# Mutating a nanobody against an Hpt domain-containing protein

The target is an Hpt domain-containing protein from Planctomycetota.

Target sequence: MEKENFNINEALSRLDGDAGLLRELAGLFLENYPAQLEGIQSAVAQNDSKALENAAHNIKGSAGVICAKPVFEVAQRLEIMGKENNLTSVKEIYATLEKELGRLRSKLEAIIVENPL

Starting nanobody, numbered sequentially along the chain: QVQLVESGGGVVQAGGSLRLSCAASGSIFGFNIMAWYRQAPGNVRRLVAAISSLGLYTNYEDSVRGRFTISRDNAENTVSLQMNSLKPEDTAIYYCNVRYVIGGRIRRSDSWGQGTQVTVSS

The two are predicted to dock like this:
């Protein structure tokens, strides 16, 4: 069973109900994550465990701010793999991260579009 | 440490326009949100507009949407607020600030500057 990739009510609660701030953080995430994902992909391709730890740490932090639990958990797993220099199955975990980011992107784009003018 | 200095305020007739500018000095960490706030006499400071690091996403308070435009120039480390169709209720001191994500937490610069006064007469 896959976890829900984004719970808007939990994200709002963490931000004291500030929907404007949530929209801003969603936009910031959408701007940033492609470069963060490229960093992870490069670290995986190079078998560079320290680079993987650092790159995964960054996207984990971004996901935590907006309560994107599935992305956070996969990024945390990649961070631990890098820290422990144990890259067994790392390409499969990277593919999971891409999938969860795609699902998250759709949810965040909906949040940004649904604000009335 | 980031220091933010607001300018461009003044006195203008209702229906007029002003352009505010905010210059940032020092280091702005990574990806961030720059924003304008305002505070009318006797009221709390409220968000007016915000803009993401690359300028792709903006947010506006409902009462200014369509009248105000936020923009940023990352080469000059500035954020601007073009204010059109000004109304007396836009009278306030306007401040800028930056919010950034460090270690999974949202940070804001620690202090507010003097701001820049905007006064809209009827």
């Amino acid at each position: 069973m896959e976890k829900e990739n984004f719970n808007i009510n939990e994200a709002l609660s963490r931000l004291d109900g500030d929907a404007g701030l949530l929209r801003e953080l969603a936009g910031l995430f959408l701007e940033n994550y492609p470069a963060q994902l490229e960093g992870i992909q490069s670290a995986v391709a190079q078998n560079d465990s320290k680079a993987l730890e650092n790159a995964a740490h960054n996207i984990k932090g971004s996901a935590g701010v907006i309560c994107a639990k599935p992305v956070f958990e996969v990024a945390q797993r990649l961070e631990i793999m890098g820290k422990e220099n144990n890259l067994t199955s790392v390409k499969e975990i990277y593919a999971t991260l891409e999938k969860e980011l795609g699902r998250l992107r759709s949810k965040l784009e909906a949040i940004i579009v649904e604000n009335p003018l | 440490q980031v220091q933010l200095v607001e300018s461009g305020g003044g006195v203008v007739q209702a229906g007029g326009s002003l352009r505010l500018s905010c210059a940032a000095s020092g280091s702005i960490f990574g990806f961030n949100i720059m924003a304008w706030y305002r505070q009318a006499p006797g009221n709390v400071r409220r968000l007016v507009a915000a803009i993401s690091s690359l300028g792709l996403y903006t947010n506006y308070e409902d009462s200014v949407r369509g009248r105000f435009t936020i923009s940023r120039d990352n080469a000059e480390n500035t954020v601007s607020l073009q204010m059109n169709s000004l109304k007396p209720e836009d009278t306030a001191i306007y401040y800028c600030n930056v919010r950034y994500v460090i270690g999974g937490r949202i940070r804001r610069s620690d202090s507010w500057g003097q701001g820049t006064q905007v006064t809209v007469s009827s």

All structures and binding effects described here are computed, not measured.

## Mutant 1: I33→G, G55→D

According to the prediction, I33→G with G55→D makes the binder worse at holding the target. In the starting design, I33 in CDR1 rests against target E24 and L28, while G55 in CDR2 makes a backbone hydrogen bond to target E31. The mutant has no reliable pose, but glycine presumably removes packing, and aspartate may repel E31. The starting design is kept.

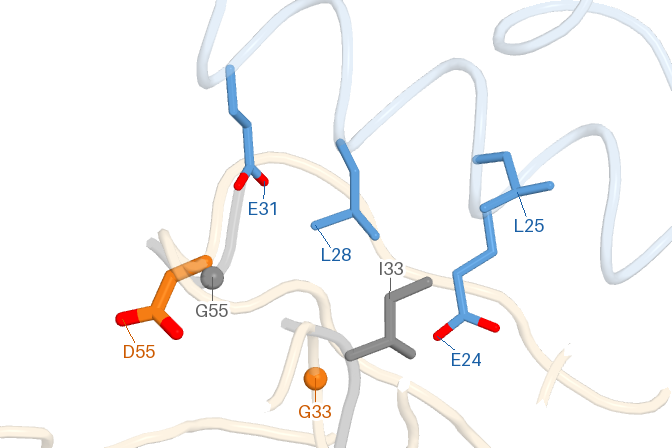
G55→D and I33→G, with old side chains in gray, new ones in orange, and target E24, L25, L28 and E31 in blue. Only one of the repeated predictions is pictured each time, with dashes for its possible hydrogen bonds; the description keeps to bonds found in a majority of the models.

## Mutant 2: L54→R, Y57→N, I106→P

Together, L54→R, Y57→N and I106→P weaken predicted affinity and are dropped. In CDR2, L54 contacts target E31, and Y57 lies across target G27, L30, E31 and I112. In CDR3, I106 meets target L25 and V65. The new contacts are uncertain, though asparagine and proline plausibly cover these largely nonpolar patches less well.

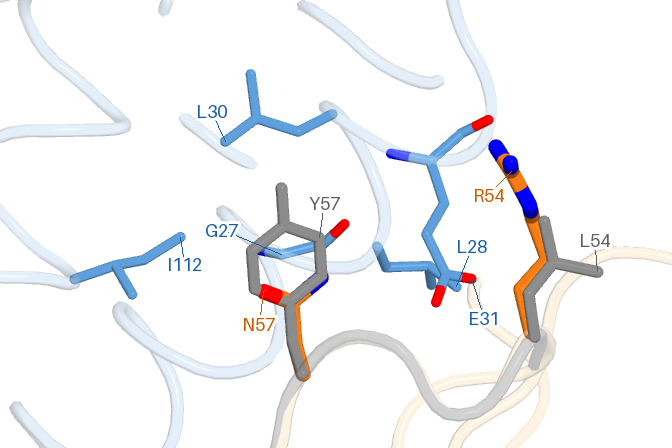
Y57→N and L54→R, overlaid on the earlier pose beside target G27, L28, L30, E31 and I112.

## Mutant 3: F31→H, Y57→Q, T58→R

Modelled with the target, the F31→H, Y57→Q, T58→R mutant is seemingly a weaker binder, and it is set aside. It cannot be placed dependably, so any explanation rests on the old contacts. F31 in CDR1 touches target L28 and N32, and the ring of Y57 spans a broad patch that glutamine may fill poorly. T58 grazes target R23, where arginine could bring two positive charges together.

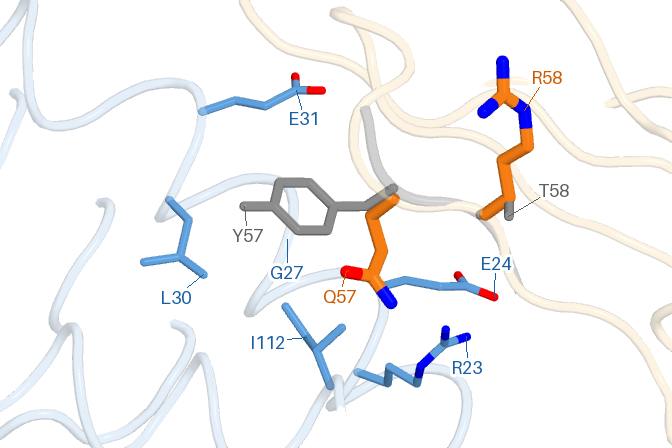
Y57→Q and T58→R, overlaid on the earlier pose near target R23, G27, L30, E31 and I112.

## Mutant 4: F31→P, Y57→F

With F31→P and Y57→F in place, predicted binding rises, making this the best design so far. P31 keeps the contacts with target L28 and N32, and F57 covers the same patch as tyrosine without its hydroxyl. Binder S53 gains a hydrogen bond to target E31, while G55 loses its backbone bond there. Proline may help by stiffening CDR1, but neither mutation is tested alone.

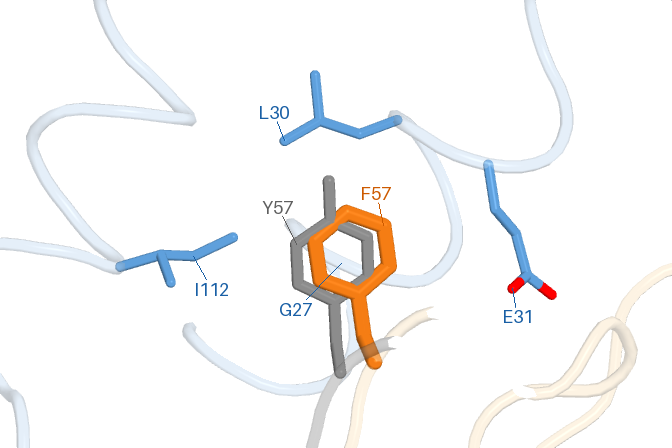
Y57→F beside target G27, L30, E31 and I112.

## Mutant 5: N32→R, F57→G, G104→Y

What N32→R, F57→G and G104→Y do to computed binding is weaken it greatly, so mutant 4 stays. Binder N32 only brushes target L28, as G104 does target G61 and V65, and much larger side chains may not fit there. Glycine at 57 also removes the whole ring, a likely cost, although no trustworthy pose is available to show it.

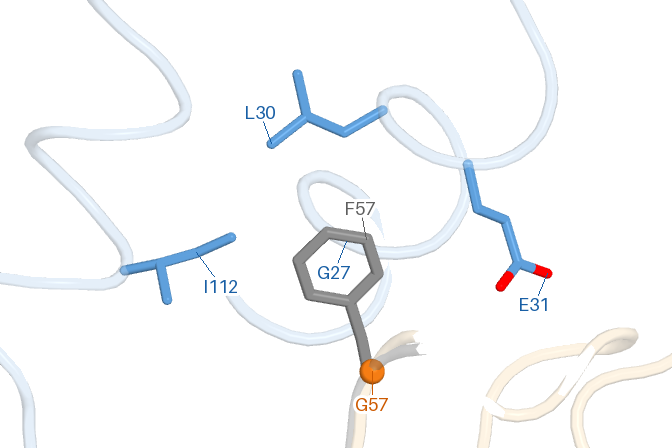
F57→G, overlaid on the earlier pose beside target G27, L30, E31 and I112.

## Mutant 6: A50→W, S52→E, L56→Y

The prediction is that A50→W, S52→E and L56→Y, all in CDR2, leave the binder far worse at holding the target. Beforehand, A50 sits against target E24, S52 touches target L28 and hydrogen-bonds to E31, and L56 bonds to E31 through its backbone. The mutant has no clear pose and is discarded. Tryptophan may crowd a small space, and glutamate would face another acid.

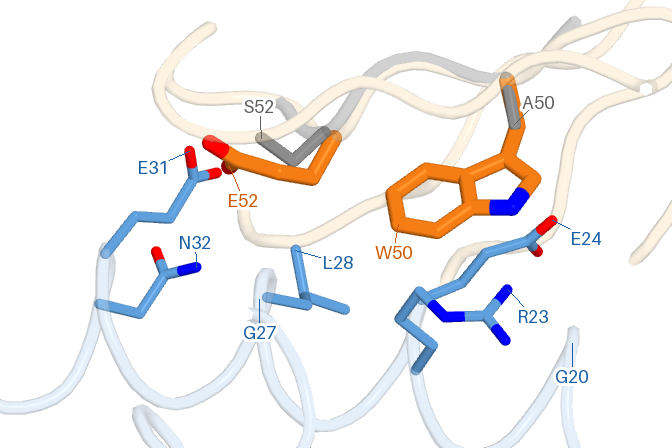
A50→W and S52→E, overlaid on the earlier pose near target R23, E24, L28 and E31.

## Mutant 7: S52→T, L54→R, F57→Y

Combining S52→T, L54→R and F57→Y improves predicted affinity, and this becomes the best design so far. T52 keeps the hydrogen bond to target E31 and, with its extra methyl group, now packs against it too. R54 retains leucine's contacts and adds a hydrogen bond to the E31 backbone, and its positive charge may suit this acidic spot. Y57 covers the same patch as before. The gain comes despite lost packing between binder N59 and target E24, and between binder R65 and target L117.

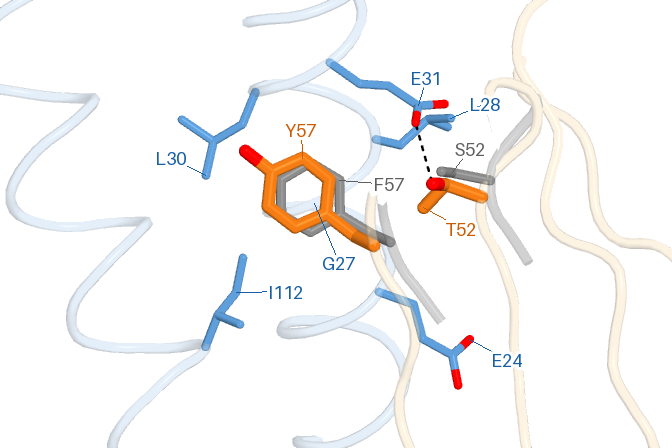
F57→Y and S52→T beside target G27, L28, L30, E31 and I112.

## Mutant 8: T52→L, S53→N, Y57→V

The modelled T52→L, S53→N, Y57→V mutant appears to be a much weaker binder and is not kept. T52 and S53 both hydrogen-bond to target E31 in mutant 7. A leucine side chain cannot do that, asparagine has a different reach from serine, and valine offers less surface than tyrosine. These are plausible causes only, since the new arrangement is unresolved.

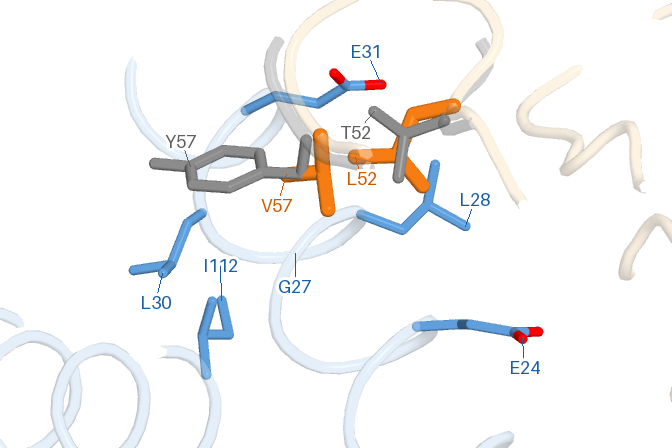
T52→L and Y57→V, overlaid on the earlier pose near target G27, L28, L30, E31 and I112.

## Mutant 9: I33→S, T52→S, L56→D

With I33→S, T52→S and L56→D in place, predicted binding falls sharply. S33 gains a hydrogen bond to target E24 but gives up isoleucine's packing on target L25 and L28. S52 still bonds to target E31, though both it and binder P31 lose their packing on L28. D56 keeps its backbone bond while placing a negative charge next to E31. That repulsion may contribute, alongside the thinner packing. Mutant 7 stays.

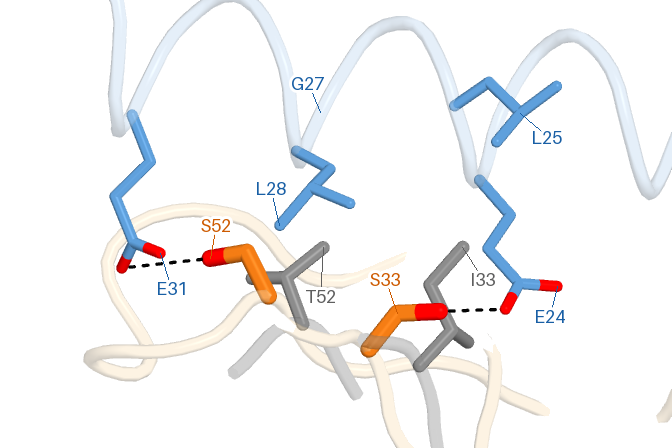
T52→S and I33→S beside target E24, L25, G27, L28 and E31.

## Mutant 10: A50→S, T52→D, Y57→H

The computed effect of A50→S, T52→D and Y57→H is to weaken binding greatly, so they are dropped. No dependable pose emerges. Aspartate is a reasonable suspect, because it replaces a hydrogen-bond donor to target E31 with a like charge. Serine also changes the small nonpolar contact with target E24, and histidine offers target L30 and I112 a smaller, more polar ring.

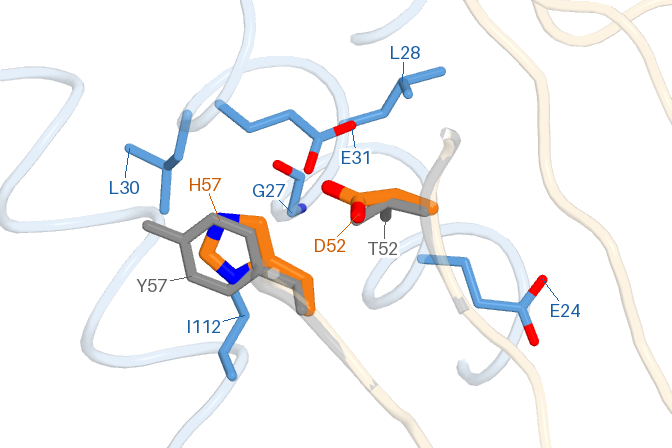
Y57→H and T52→D, overlaid on the earlier pose near target G27, L28, L30, E31 and I112.

## Mutant 11: A50→L, N59→I, R105→F

According to the prediction, A50→L, N59→I and R105→F make the binder hold the target far less well, and mutant 7 is retained. Binder N59 only skims target G20, R23, E24 and L117, and binder R105 just reaches target V65. A50 lies directly against E24, where leucine may be too bulky, but the mutant's placement is too uncertain to confirm this.

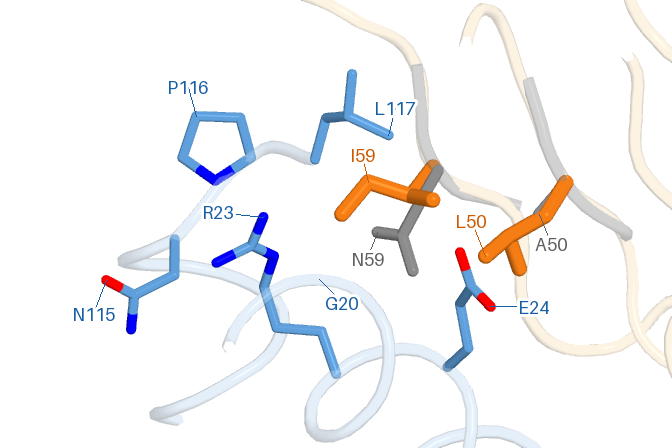
N59→I and A50→L, overlaid on the earlier pose near target G20, R23, E24 and L117.

## Mutant 12: R54→D, R99→M

Pairing R54→D with R99→M greatly weakens predicted affinity, and neither is kept. R54 hydrogen-bonds to target E31, while R99 in CDR3 forms a salt bridge with target E24. Methionine cannot make that bridge, and aspartate reverses the charge beside E31, which probably causes repulsion. The new contacts are unknown, and the two effects cannot be separated.

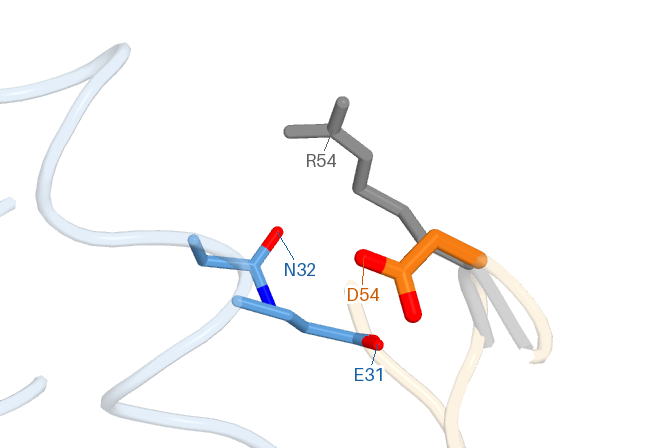
R54→D, overlaid on the earlier pose beside target E31 and N32.

## Mutant 13: P31→H, G55→S, G104→S

Modelled with the target, the P31→H, G55→S, G104→S mutant seems to bind far more weakly and has no settled pose. P31 rests on target L28 and N32, whereas G55 only grazes target E31, and G104 target R14, G61 and V65. These contacts explain little. Replacing a proline and two glycines may instead alter the shapes of the loops. Mutant 7 remains the best design so far.

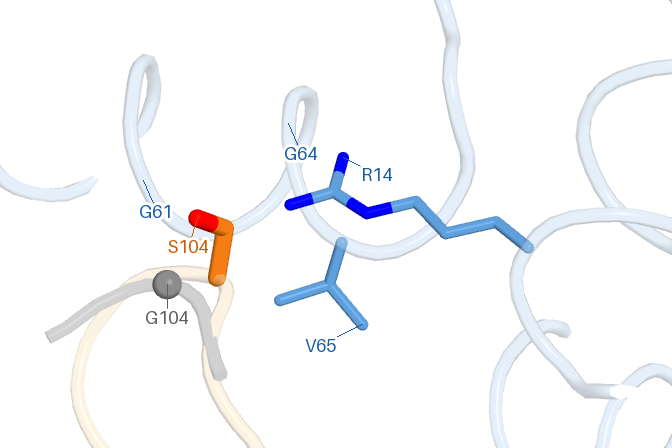
G104→S, overlaid on the earlier pose near target R14, G61, G64 and V65.

## Mutant 14: L56→Q, Y57→F, R99→H

With L56→Q, Y57→F and R99→H in place, computed binding drops steeply, and the set is discarded. Its contacts cannot be read reliably. Phenylalanine at 57 is tolerated in mutant 4, so suspicion falls on the other mutations. Glutamine may pack less well than leucine against target E31, and histidine may lose the salt bridge to target E24 without offering anything in return.

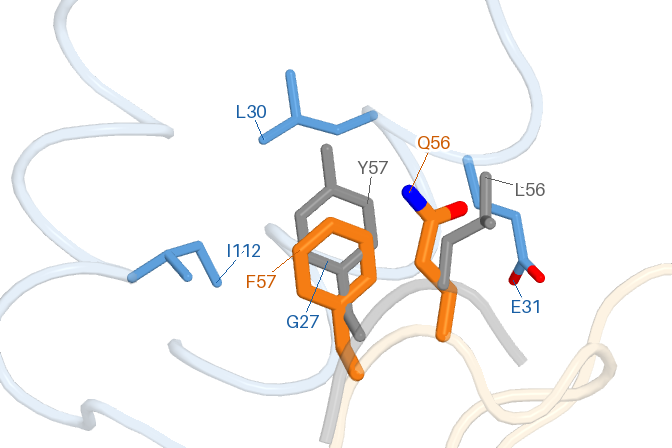
Y57→F and L56→Q beside target G27, L30, E31 and I112.

## Mutant 15: I33→S, R99→L, G103→F

What I33→S, R99→L and G103→F do to predicted binding is strengthen it greatly, giving a new best design so far. L99 trades the salt bridge for packing against target L21, E24 and L25, while S33 trades packing for a hydrogen bond to E24. F103 makes no lasting target contact.

The pose shifts. Binder A35 and framework Y37 now rest against E24, and Y37 hydrogen-bonds to it. Binder P31 and T52 lose packing on target L28, as Y57 does on target G27. Since I33→S also occurs in mutant 9, its value seems to depend on its neighbours: hydroxyl groups may satisfy E24 while leucine covers the nonpolar surface beside it.

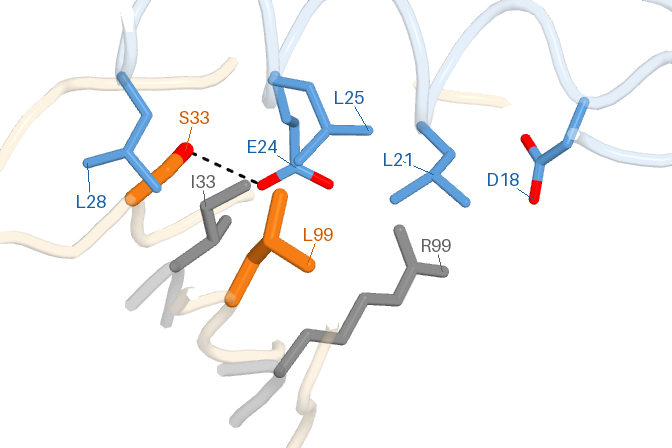
R99→L and I33→S beside target D18, L21, E24, L25 and L28.

## Mutant 16: A35→N, S53→H, I106→V

A35→N, S53→H and I106→V are predicted to make the binder worse at holding the target, so mutant 15 stays. N35 adds a hydrogen bond to target E24, but H53 keeps only the backbone bond to target E31. The shorter V106 still touches target L25 and V65. Some packing returns at target G27 and L28, while binder Y37, L47 and V101 lose theirs on target E24, R23 and V65, respectively. The losses apparently outweigh the gains.

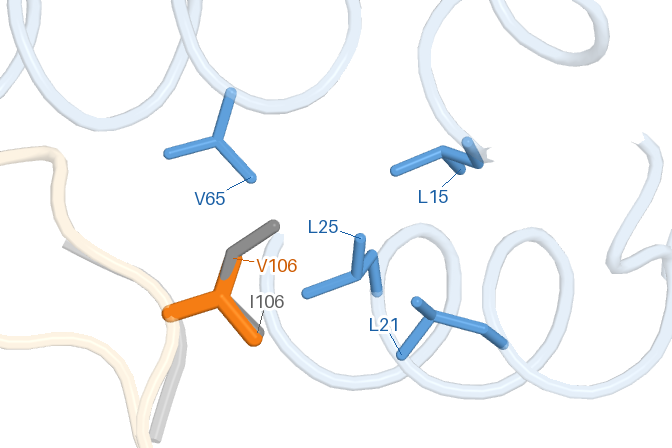
I106→V beside target L15, L21, L25 and V65.

## Mutant 17: F29→S, Y100→W, S109→G

Together, F29→S, Y100→W and S109→G leave predicted affinity about as it is, and they are not carried forward. Binder positions 29 and 109 have no persistent target contact before or after, and either ring at 100 only brushes target L28. That peripheral location probably explains the tolerance.

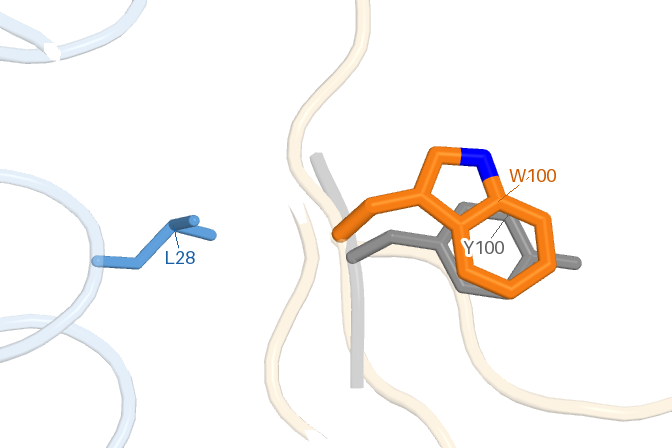
Y100→W beside target L28.

## Mutant 18: L56→I, N59→G, Y100→K

The modelled L56→I, N59→G, Y100→K mutant is seemingly a far weaker binder, with no well-defined pose. In mutant 15, N59 hydrogen-bonds to both the backbone and side chain of target R23 and touches target I112, so glycine would remove a well-connected side chain. Isoleucine's branching may also disturb the backbone bond from position 56 to target E31. The light contact at binder position 100 says little about lysine's role.

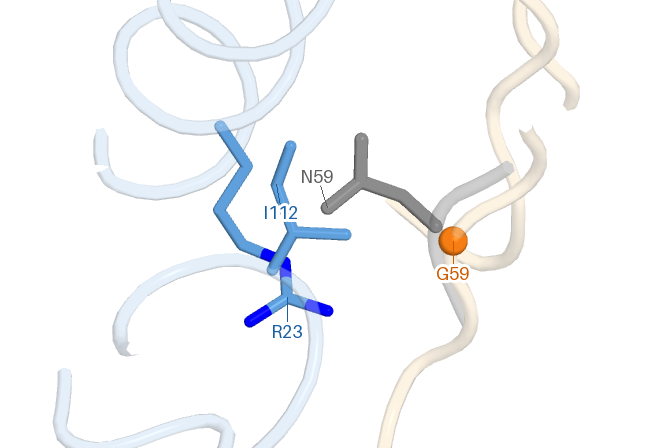
N59→G, overlaid on the earlier pose beside target R23 and I112.

## The resulting design

Mutant 15 is the best overall and is predicted to bind far better than the start, with a confidently modelled interface. It carries F31→P, I33→S, S52→T, L54→R, R99→L and G103→F.

Final sequence: QVQLVESGGGVVQAGGSLRLSCAASGSIFGPNSMAWYRQAPGNVRRLVAAITSRGLYTNYEDSVRGRFTISRDNAENTVSLQMNSLKPEDTAIYYCNVLYVIFGRIRRSDSWGQGTQVTVSS

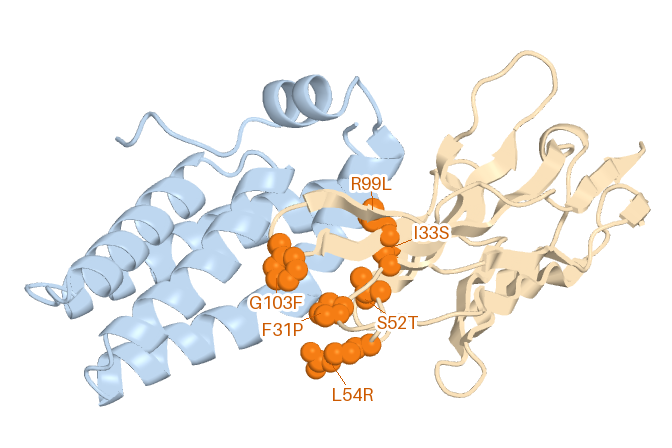
The final complex, with the target in pale blue, the binder in pale orange and the side chains that differ from the start as orange spheres.

## What this target wants from a binder

The predictions favor surrounding two target glutamates with hydrogen-bond donors. E31 is held by the CDR2 backbone from 53 to 56 and by small hydroxyl side chains at 52 and 53, with arginine accepted at 54. E24 takes hydrogen bonds from binder S33 and Y37 and a salt bridge from binder R108. Nearby, binder N59 and the backbone of Y60 engage target R23.

Around these polar contacts, the predictions favor aliphatic side chains at binder 99, 101 and 106 to cover target L21, L25 and V65, and proline at 31 against target N32. They also favor tyrosine or phenylalanine at 57 over target L30 and E31, where the final tyrosine hydrogen-bonds to target R105 as well.

Because the mutations come in groups, each single-position preference is an inference. With that limit, the predictions argue against acidic residues at binder 52 and 54 to 56, bulky ones at 50 and 52, small or more polar replacements for the ring at 57, and removal of the side chain at 59.